An isoleucine at the end of a strand sits amid the nonpolar side chains of this binding site. The target is an AsnC/Lrp ligand binding domain-containing transcription regulator from candidate division MSBL1, or possibly one domain of it.

Target sequence: MVCLVEALILINTTSGVMDKVHEEVKNIKEVRKATKADGPHDIIAIVEIEAVGEIRDALMDKIRSIKGVKETTTNLIIG

The starting minibinder, 78 residues long: DPYEAIVNNPSVGLRITRRQLRRLLKRMRARGIIPDPGVGADMVFLLEDKNGNEYALFVYKQPDGTLLIHAVRLEPNQ

Structure prediction before any mutation:
């Protein structure tokens, strides 16, 4: 039995590339929502992933590898 | 009213009371989030309104006992 969880991914980008990063994040299969934000984070995304750490880590590596991504934080959604 | 400000704006910052937060979380069917240590907010929630729109809520505790909140409406990935 595979357990799916959701996570809120907070992304900060380098200057001038927020729109490009937003588009690339939207195109990732596991991402179901991605919004540009004007607060302390540049992009907020919701992902749907297996709870298994190796699969989750691969997704996070994909996001971090997008050109212009400076920082990410992953926040597991409970409930 | 925090509910009206949140649902009528794509992004909003407000100062509210703890009672207002409690009421908001109940009305918007909030789900709690375990924050990564790198997140600056004291609390993070995923909110949902009755139309199925989702919002990220960041909560910052203030020294005077009130809360500063930032709410961002999340866009579907169409």
């Amino acid at each position: 039995m595979v357990c799916l969880v959701e996570a809120l991914i907070l992304i900060n980008t380098t200057s001038g590339v927020m729109d490009k990063v937003h588009e690339e994040v939207k195109n990732i299969k596991e991402v179901r929502k991605a919004t540009k934000a004007d607060g302390p984070h540049d992009i907020i995304a919701i992902v749907e992933i297996e709870a298994v750490g190796e699969i989750r880590d691969a997704l996070m590596d994909k996001i971090r590898s997008i050109k212009g991504v400076k920082e990410t934080t992953t926040n597991l959604i409970i409930g | 009213d925090p509910y009206e400000a949140i649902v009528n704006n794509p992004s909003v910052g407000l100062r509210i009371t703890r009672r207002q937060l409690r009421r908001l979380l109940k009305r918007m069917r909030a789900r709690g989030i375990i924050p990564d240590p790198g997140v600056g907010a004291d609390m993070v929630f995923l909110l949902e309104d009755k139309n199925g729109n989702e919002y990220a809520l960041f909560v910052y505790k203030q020294p005077d006992g009130t809360l500063l909140i930032h709410a961002v409406r999340l866009e579907p990935n169409q």

Nothing here comes from an assay: structures and outcomes alike are a model's predictions.

The binder's second strand pairs with the backbone of target Leu76 and Ile78, while its sheet covers target Leu8, Leu10, Ile44, Ile46 and Ile77. Each variant is made from, and compared with, the best design so far, called the template.

## Three strands at once

What do G32A, L46I and A56Q do together? Predicted binding is far weaker, with no reliable pose. In the template, binder Gly32 pairs with target Ile78, Leu46 touches target Ile46 and Ile77, and Ala56 touches target Ile44. Glutamine may crowd this nonpolar patch, but its effect is not isolated.

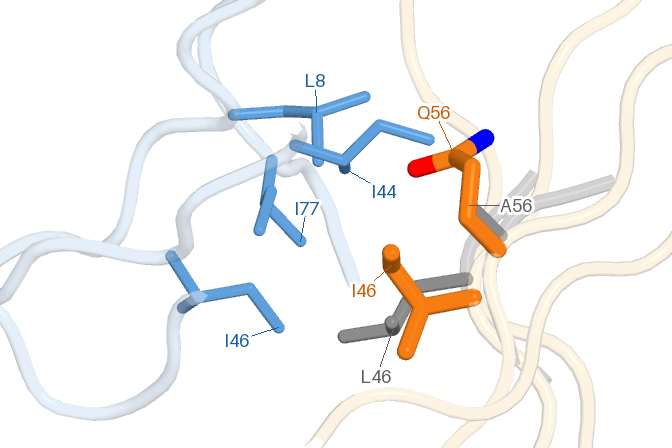
A56Q and L46I near target Leu8, Ile44, Ile46 and Ile77, with old side chains gray, new ones orange and target residues blue. Only one of the repeated predictions is pictured each time, with dashes for its possible hydrogen bonds; the text goes by what most predictions agree on, which may be fewer bonds.

## A first-strand glycine

How does G13R fare? It scores above the start and becomes the template. The glycine has no lasting contact, whereas arginine forms a salt bridge with target Asp38 and hydrogen-bonds to the backbone of Asp38 and Gly39. Binder His70 also gains bonds to both.

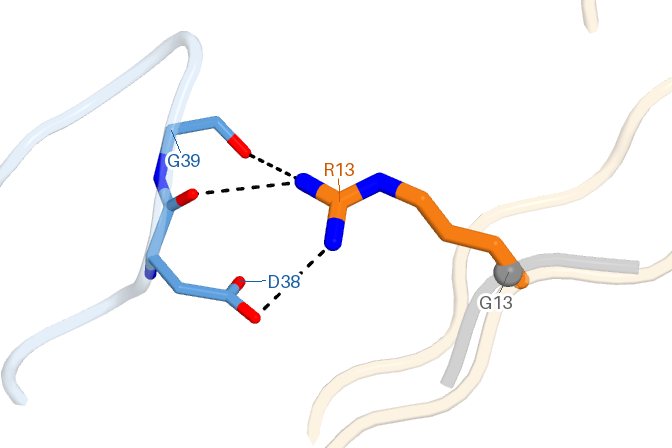
G13R beside target Asp38 and Gly39.

## The fifth-strand histidine

And H70V? Predicted affinity is lower. Valine cannot make histidine's hydrogen bonds and only grazes target Pro40. Binder Ser11 and Arg13 also lose their hold on target Asp38, suggesting that these polar contacts support one another.

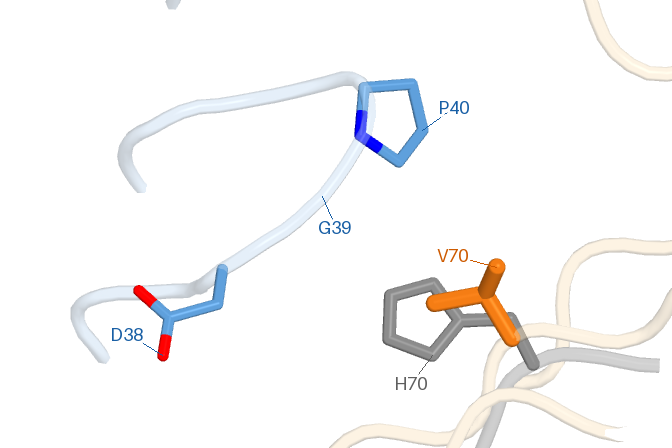
H70V beside target Asp38, Gly39 and Pro40.

## Reversing a loop charge

Does D36K matter? The variant scores about level with the template, which stays. Aspartate contacts target Thr73 and Asn75, while lysine meets Ile77 in a shifted pose. New backbone bonds to target Leu76 and Ile78 may offset lost bonds to Glu6 and Asp38.

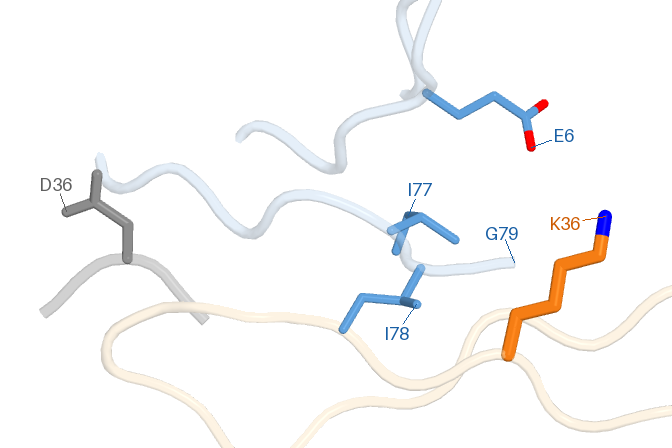
D36K, with the old binder laid onto the new pose, near target Glu6, Ile77, Ile78 and Gly79.

## Larger side chains

What follows from I33Y, D36E and E75F? The variant underperforms in silico. Binder position 33 loses target Leu8, position 36 moves to target Thr74, and position 75 loses its backbone bond to target Ala34. The added bulk may fit less well, though no single cause emerges.

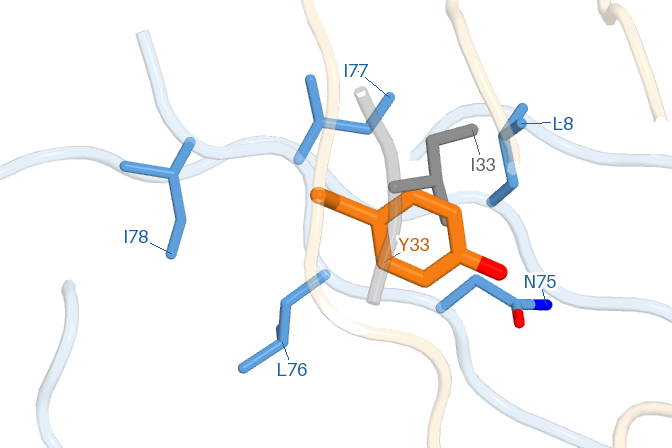
I33Y near target Leu8, Asn75, Leu76 and Ile77.

## A leucine and two glutamates

Where do L46H, E54K and E75T lead? Far below the template, with no dependable pose. Binder Glu54 ordinarily forms salt bridges with target Arg32 and Lys33, which would probably repel lysine. Histidine may also suit the target isoleucines less than leucine does.

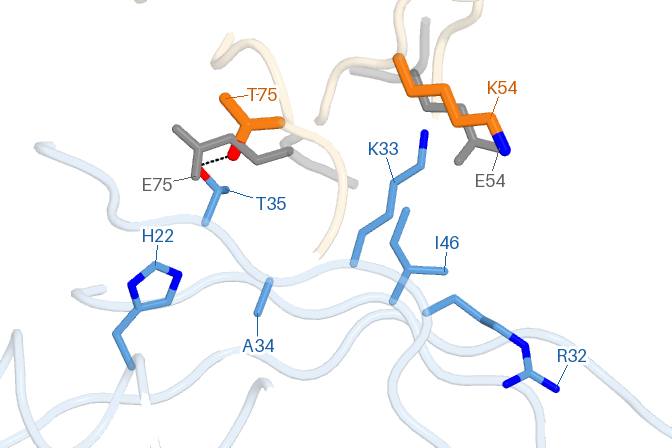
E75T and E54K near target Arg32, Lys33, Ala34 and Thr35.

## Three nonpolar positions

What about I33F, V44I and L74N? Predicted affinity is much lower, and the binder cannot be placed with confidence. Binder Leu74 normally rests against target Lys33, Ile44 and Ile46. Polar asparagine may undo that packing, although either accompanying substitution could contribute.

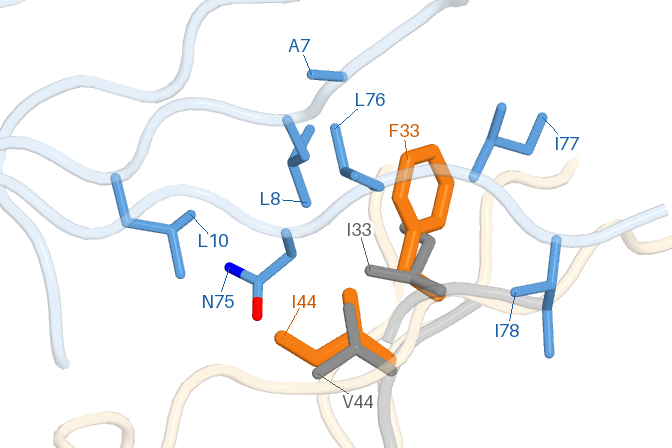
I33F and V44I near target Leu8, Leu10, Asn75 and Ile77.

## Sheet and tail

How do I34L, F58M and N77M compare? They score below the template. Binder position 34 loses its backbone bond to target Leu76, and position 58 loses target Leu10. In the tail, methionine keeps packing but lacks asparagine's hydrogen bonds to the backbone of target Lys26 and Val31. Any of these losses could matter.

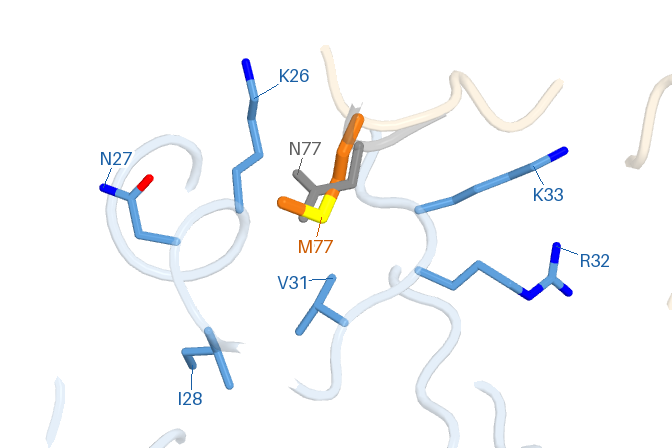
N77M near target Lys26, Val31 and Arg32.

## A histidine and two glutamines

What happens with R13H, L74Q and E75Q? Predicted binding is weaker. Histidine scarcely reaches target Asp38, so the salt bridge disappears. Binder Gln74 gains a hydrogen bond to target Thr35 but leaves Lys33 and Ile44, and binder position 75 no longer pairs with target Ala34. The new bond apparently cannot compensate.

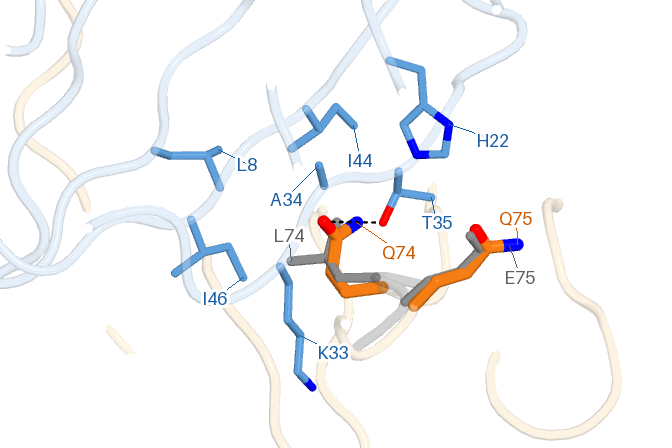
L74Q and E75Q near target Lys33, Ala34, Thr35, Ile44 and Ile46.

## A methionine and two acids

And V44M, K50E and L68D? This variant far outperforms the template in silico and replaces it, carrying G13R along. Binder Val44 only brushes target Leu8, whereas methionine lies against target Asn75. Binder positions 50 and 68 make no steady target contact before or after, and some contacts elsewhere disappear. The contacts do not explain so large a gain, and credit stays with the trio.

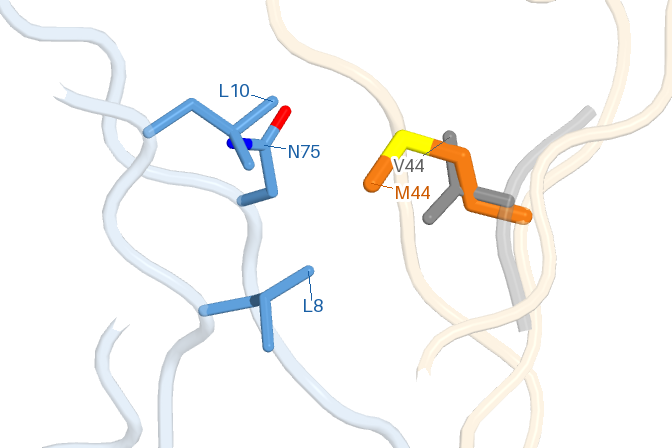
V44M near target Leu8, Leu10 and Asn75.

## Smaller side chains

What comes of I34V, P35A and F58I? The variant scores far below the new template. Binder positions 34 and 35 keep their contacts, but Ile58 loses phenylalanine's packing against target Leu10 and Ile44, and hydrogen bonds to target Asp38 and Gly39 go too. The ring's reach plausibly matters.

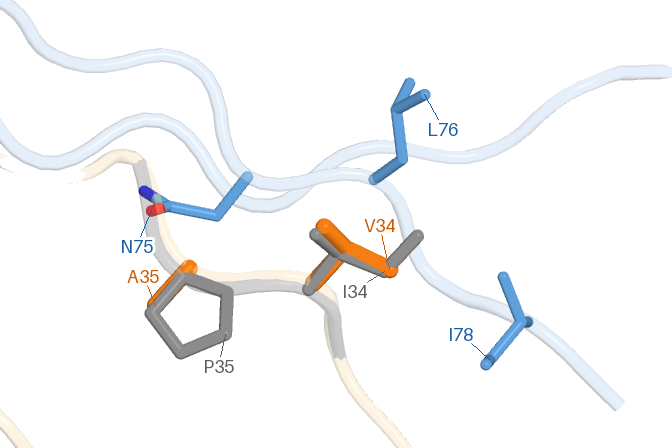
I34V and P35A near target Asn75, Leu76 and Ile78.

## A helix position

Does Q20E move the prediction? Predicted affinity is essentially unchanged, and the template stays. Neither residue, in the binder's second helix, keeps contact with the target, so the added charge probably goes unfelt.

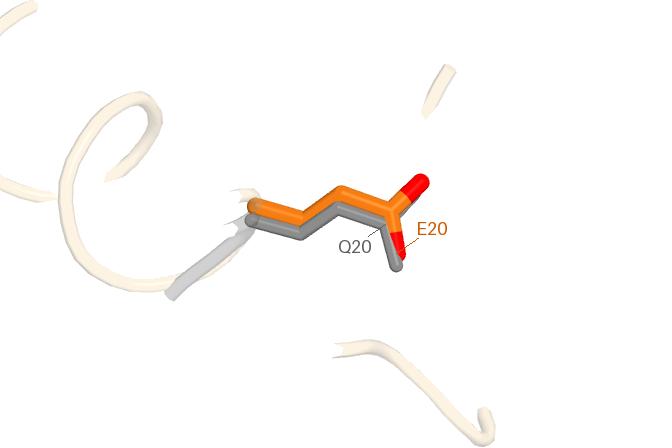
Q20E, with no target residue near enough to draw.

## Branched side chains

How do R13I, I34L and P35I fare? They underperform in silico. Binder Leu34 keeps its backbone bond and position 35 stays marginal, but Ile13 loses arginine's bonds to target Asp38 and Gly39. That loss is a likely cause, given the result for G13R alone.

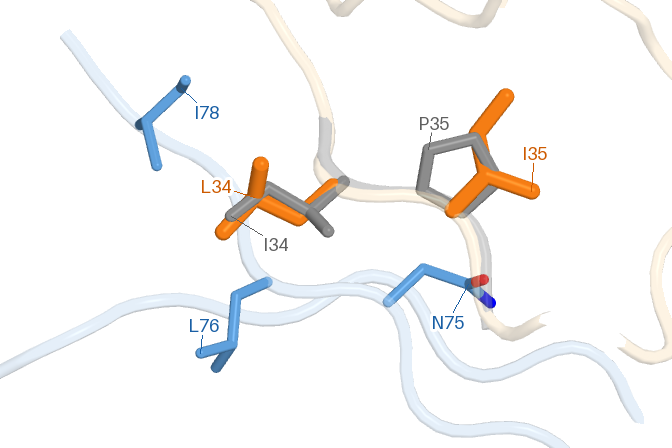
I34L and P35I near target Asn75, Leu76 and Ile78.

## Serine in the loop

What does D36S do? Predicted binding stays about the same, and the substitution is not kept. Serine gives up target Thr73, retains the backbone bond to Asn75 and adds a side-chain bond there. As with D36K, the negative charge seems dispensable.

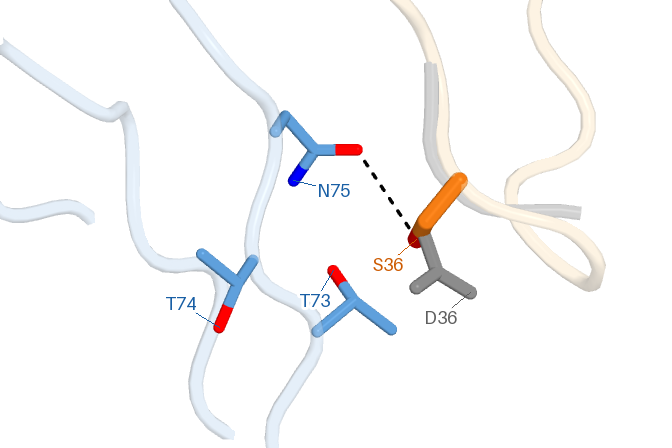
D36S beside target Thr73, Thr74 and Asn75.

## Histidine in the second strand

What about I33H alone? It scores far below the template. Isoleucine contacts target Leu8, Asn75 and Ile77, while histidine keeps only Asn75. Neighboring binder Ile34 also loses its backbone bond and packing, suggesting that nonpolar contact at position 33 holds the paired strand in place.

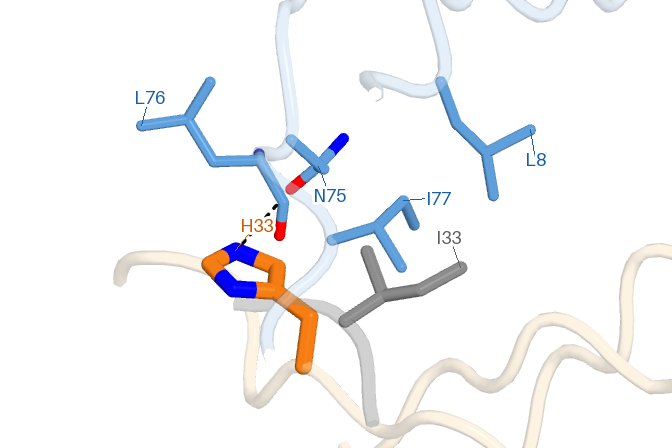
I33H near target Leu8, Asn75, Leu76 and Ile77.

## The second-strand glycine

Does G32Q make a difference? Hardly: it scores about even, and the template stands. The backbone bond to target Ile78 survives, and glutamine adds packing against that residue. There seems to be room here, which makes G32A an unlikely culprit in the first variant.

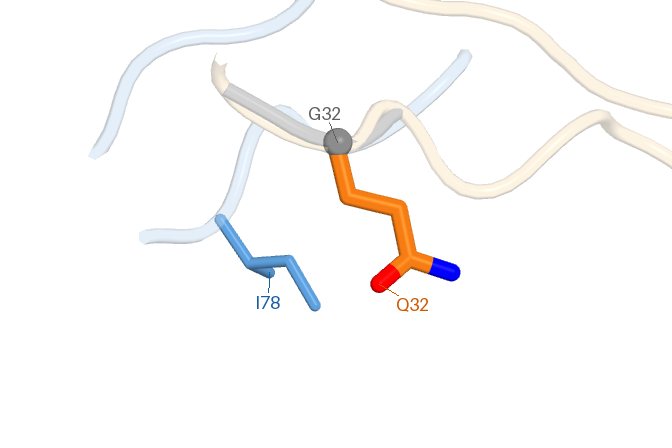
G32Q beside target Ile78.

## Further along the strand

And I34G? Predicted binding is much weaker. The backbone bond to target Leu76 remains, but the packing against Ile78 vanishes with the side chain. Pairing alone appears insufficient, and glycine's flexibility may also loosen the strand.

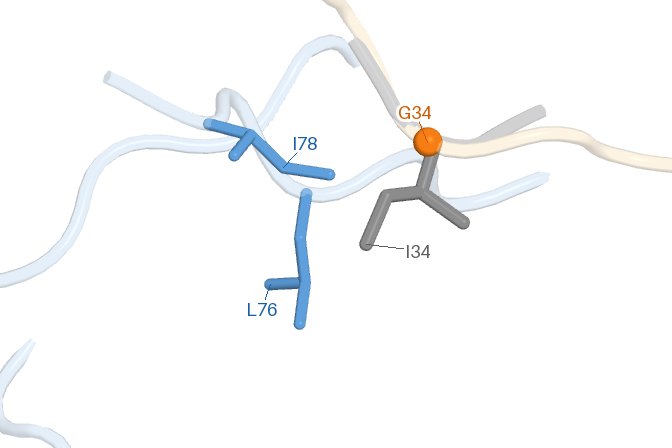
I34G beside target Leu76 and Ile78.

## Two charges and a valine

Where do R31H, V39T and E54W land? Predicted affinity is far lower. Binder His31 lacks arginine's salt bridge to target Glu6, and Trp54 lacks glutamate's bridges to target Arg32 and Lys33. Binder position 39 trades target Leu10 and Thr73 for His41. Lost charge pairing and lost packing may both contribute.

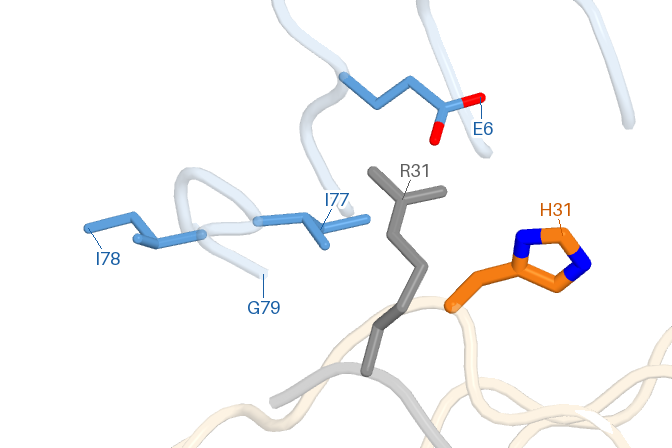
R31H near target Glu6, Ile77, Ile78 and Gly79.

## The first-strand serine

What does S11R bring? The variant underperforms badly in silico and has no trustworthy pose. Binder Ser11 hydrogen-bonds to target Asp38 in the template. Arginine offers a complementary charge, but may be too long for the space that serine occupies.

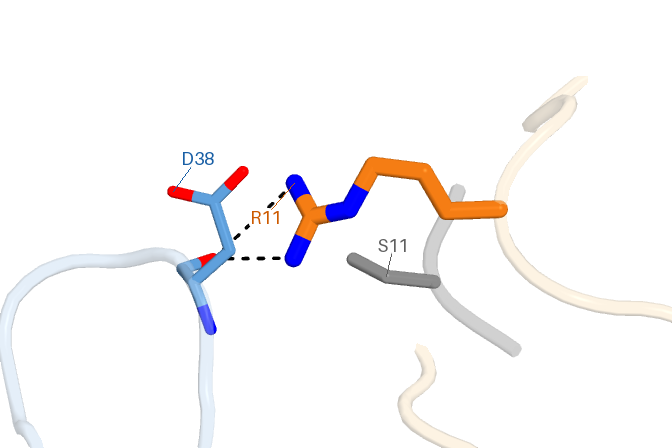
S11R beside target Asp38.

## What the target wants

The best design carries G13R, V44M, K50E and L68D, and scores far above the start with a confidently predicted interface.

Its sequence: DPYEAIVNNPSVRLRITRRQLRRLLKRMRARGIIPDPGVGADMMFLLEDENGNEYALFVYKQPDGTLDIHAVRLEPNQ

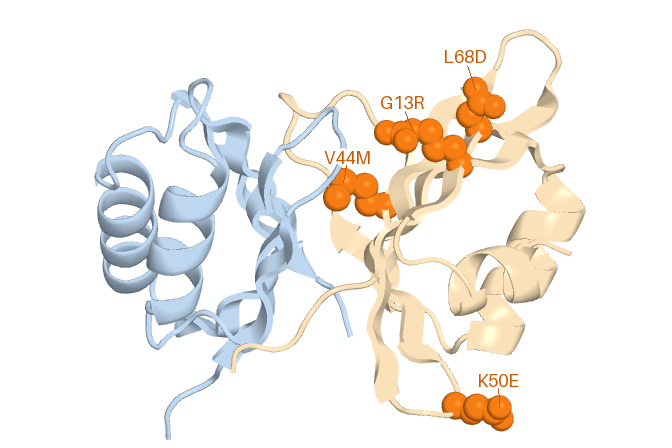
The final complex, with the target pale blue, the binder pale orange and side chains that differ from the start as orange spheres.

The predictions favor a binder strand paired with target Leu76 and Ile78, supported by aliphatic side chains such as binder Ile33 and Ile34. Around target Asp38, they favor a polar cluster: small Ser11, positive Arg13 and hydrogen-bonding His70 on the binder.

Combined substitutions suggest, less directly, keeping binder Leu46, Phe58 and Leu74 on the nonpolar sheet, binder Arg31 opposite target Glu6, and binder Glu54 opposite target Arg32 and Lys33. Binder Met44, Glu50 and Asp68 are favored as a set, while positions 20, 32 and 36 tolerate the single substitutions tried.

The predictions disfavor histidine at binder position 33, glycine at 34, valine at 70 and arginine at 11, where a matching charge is not enough.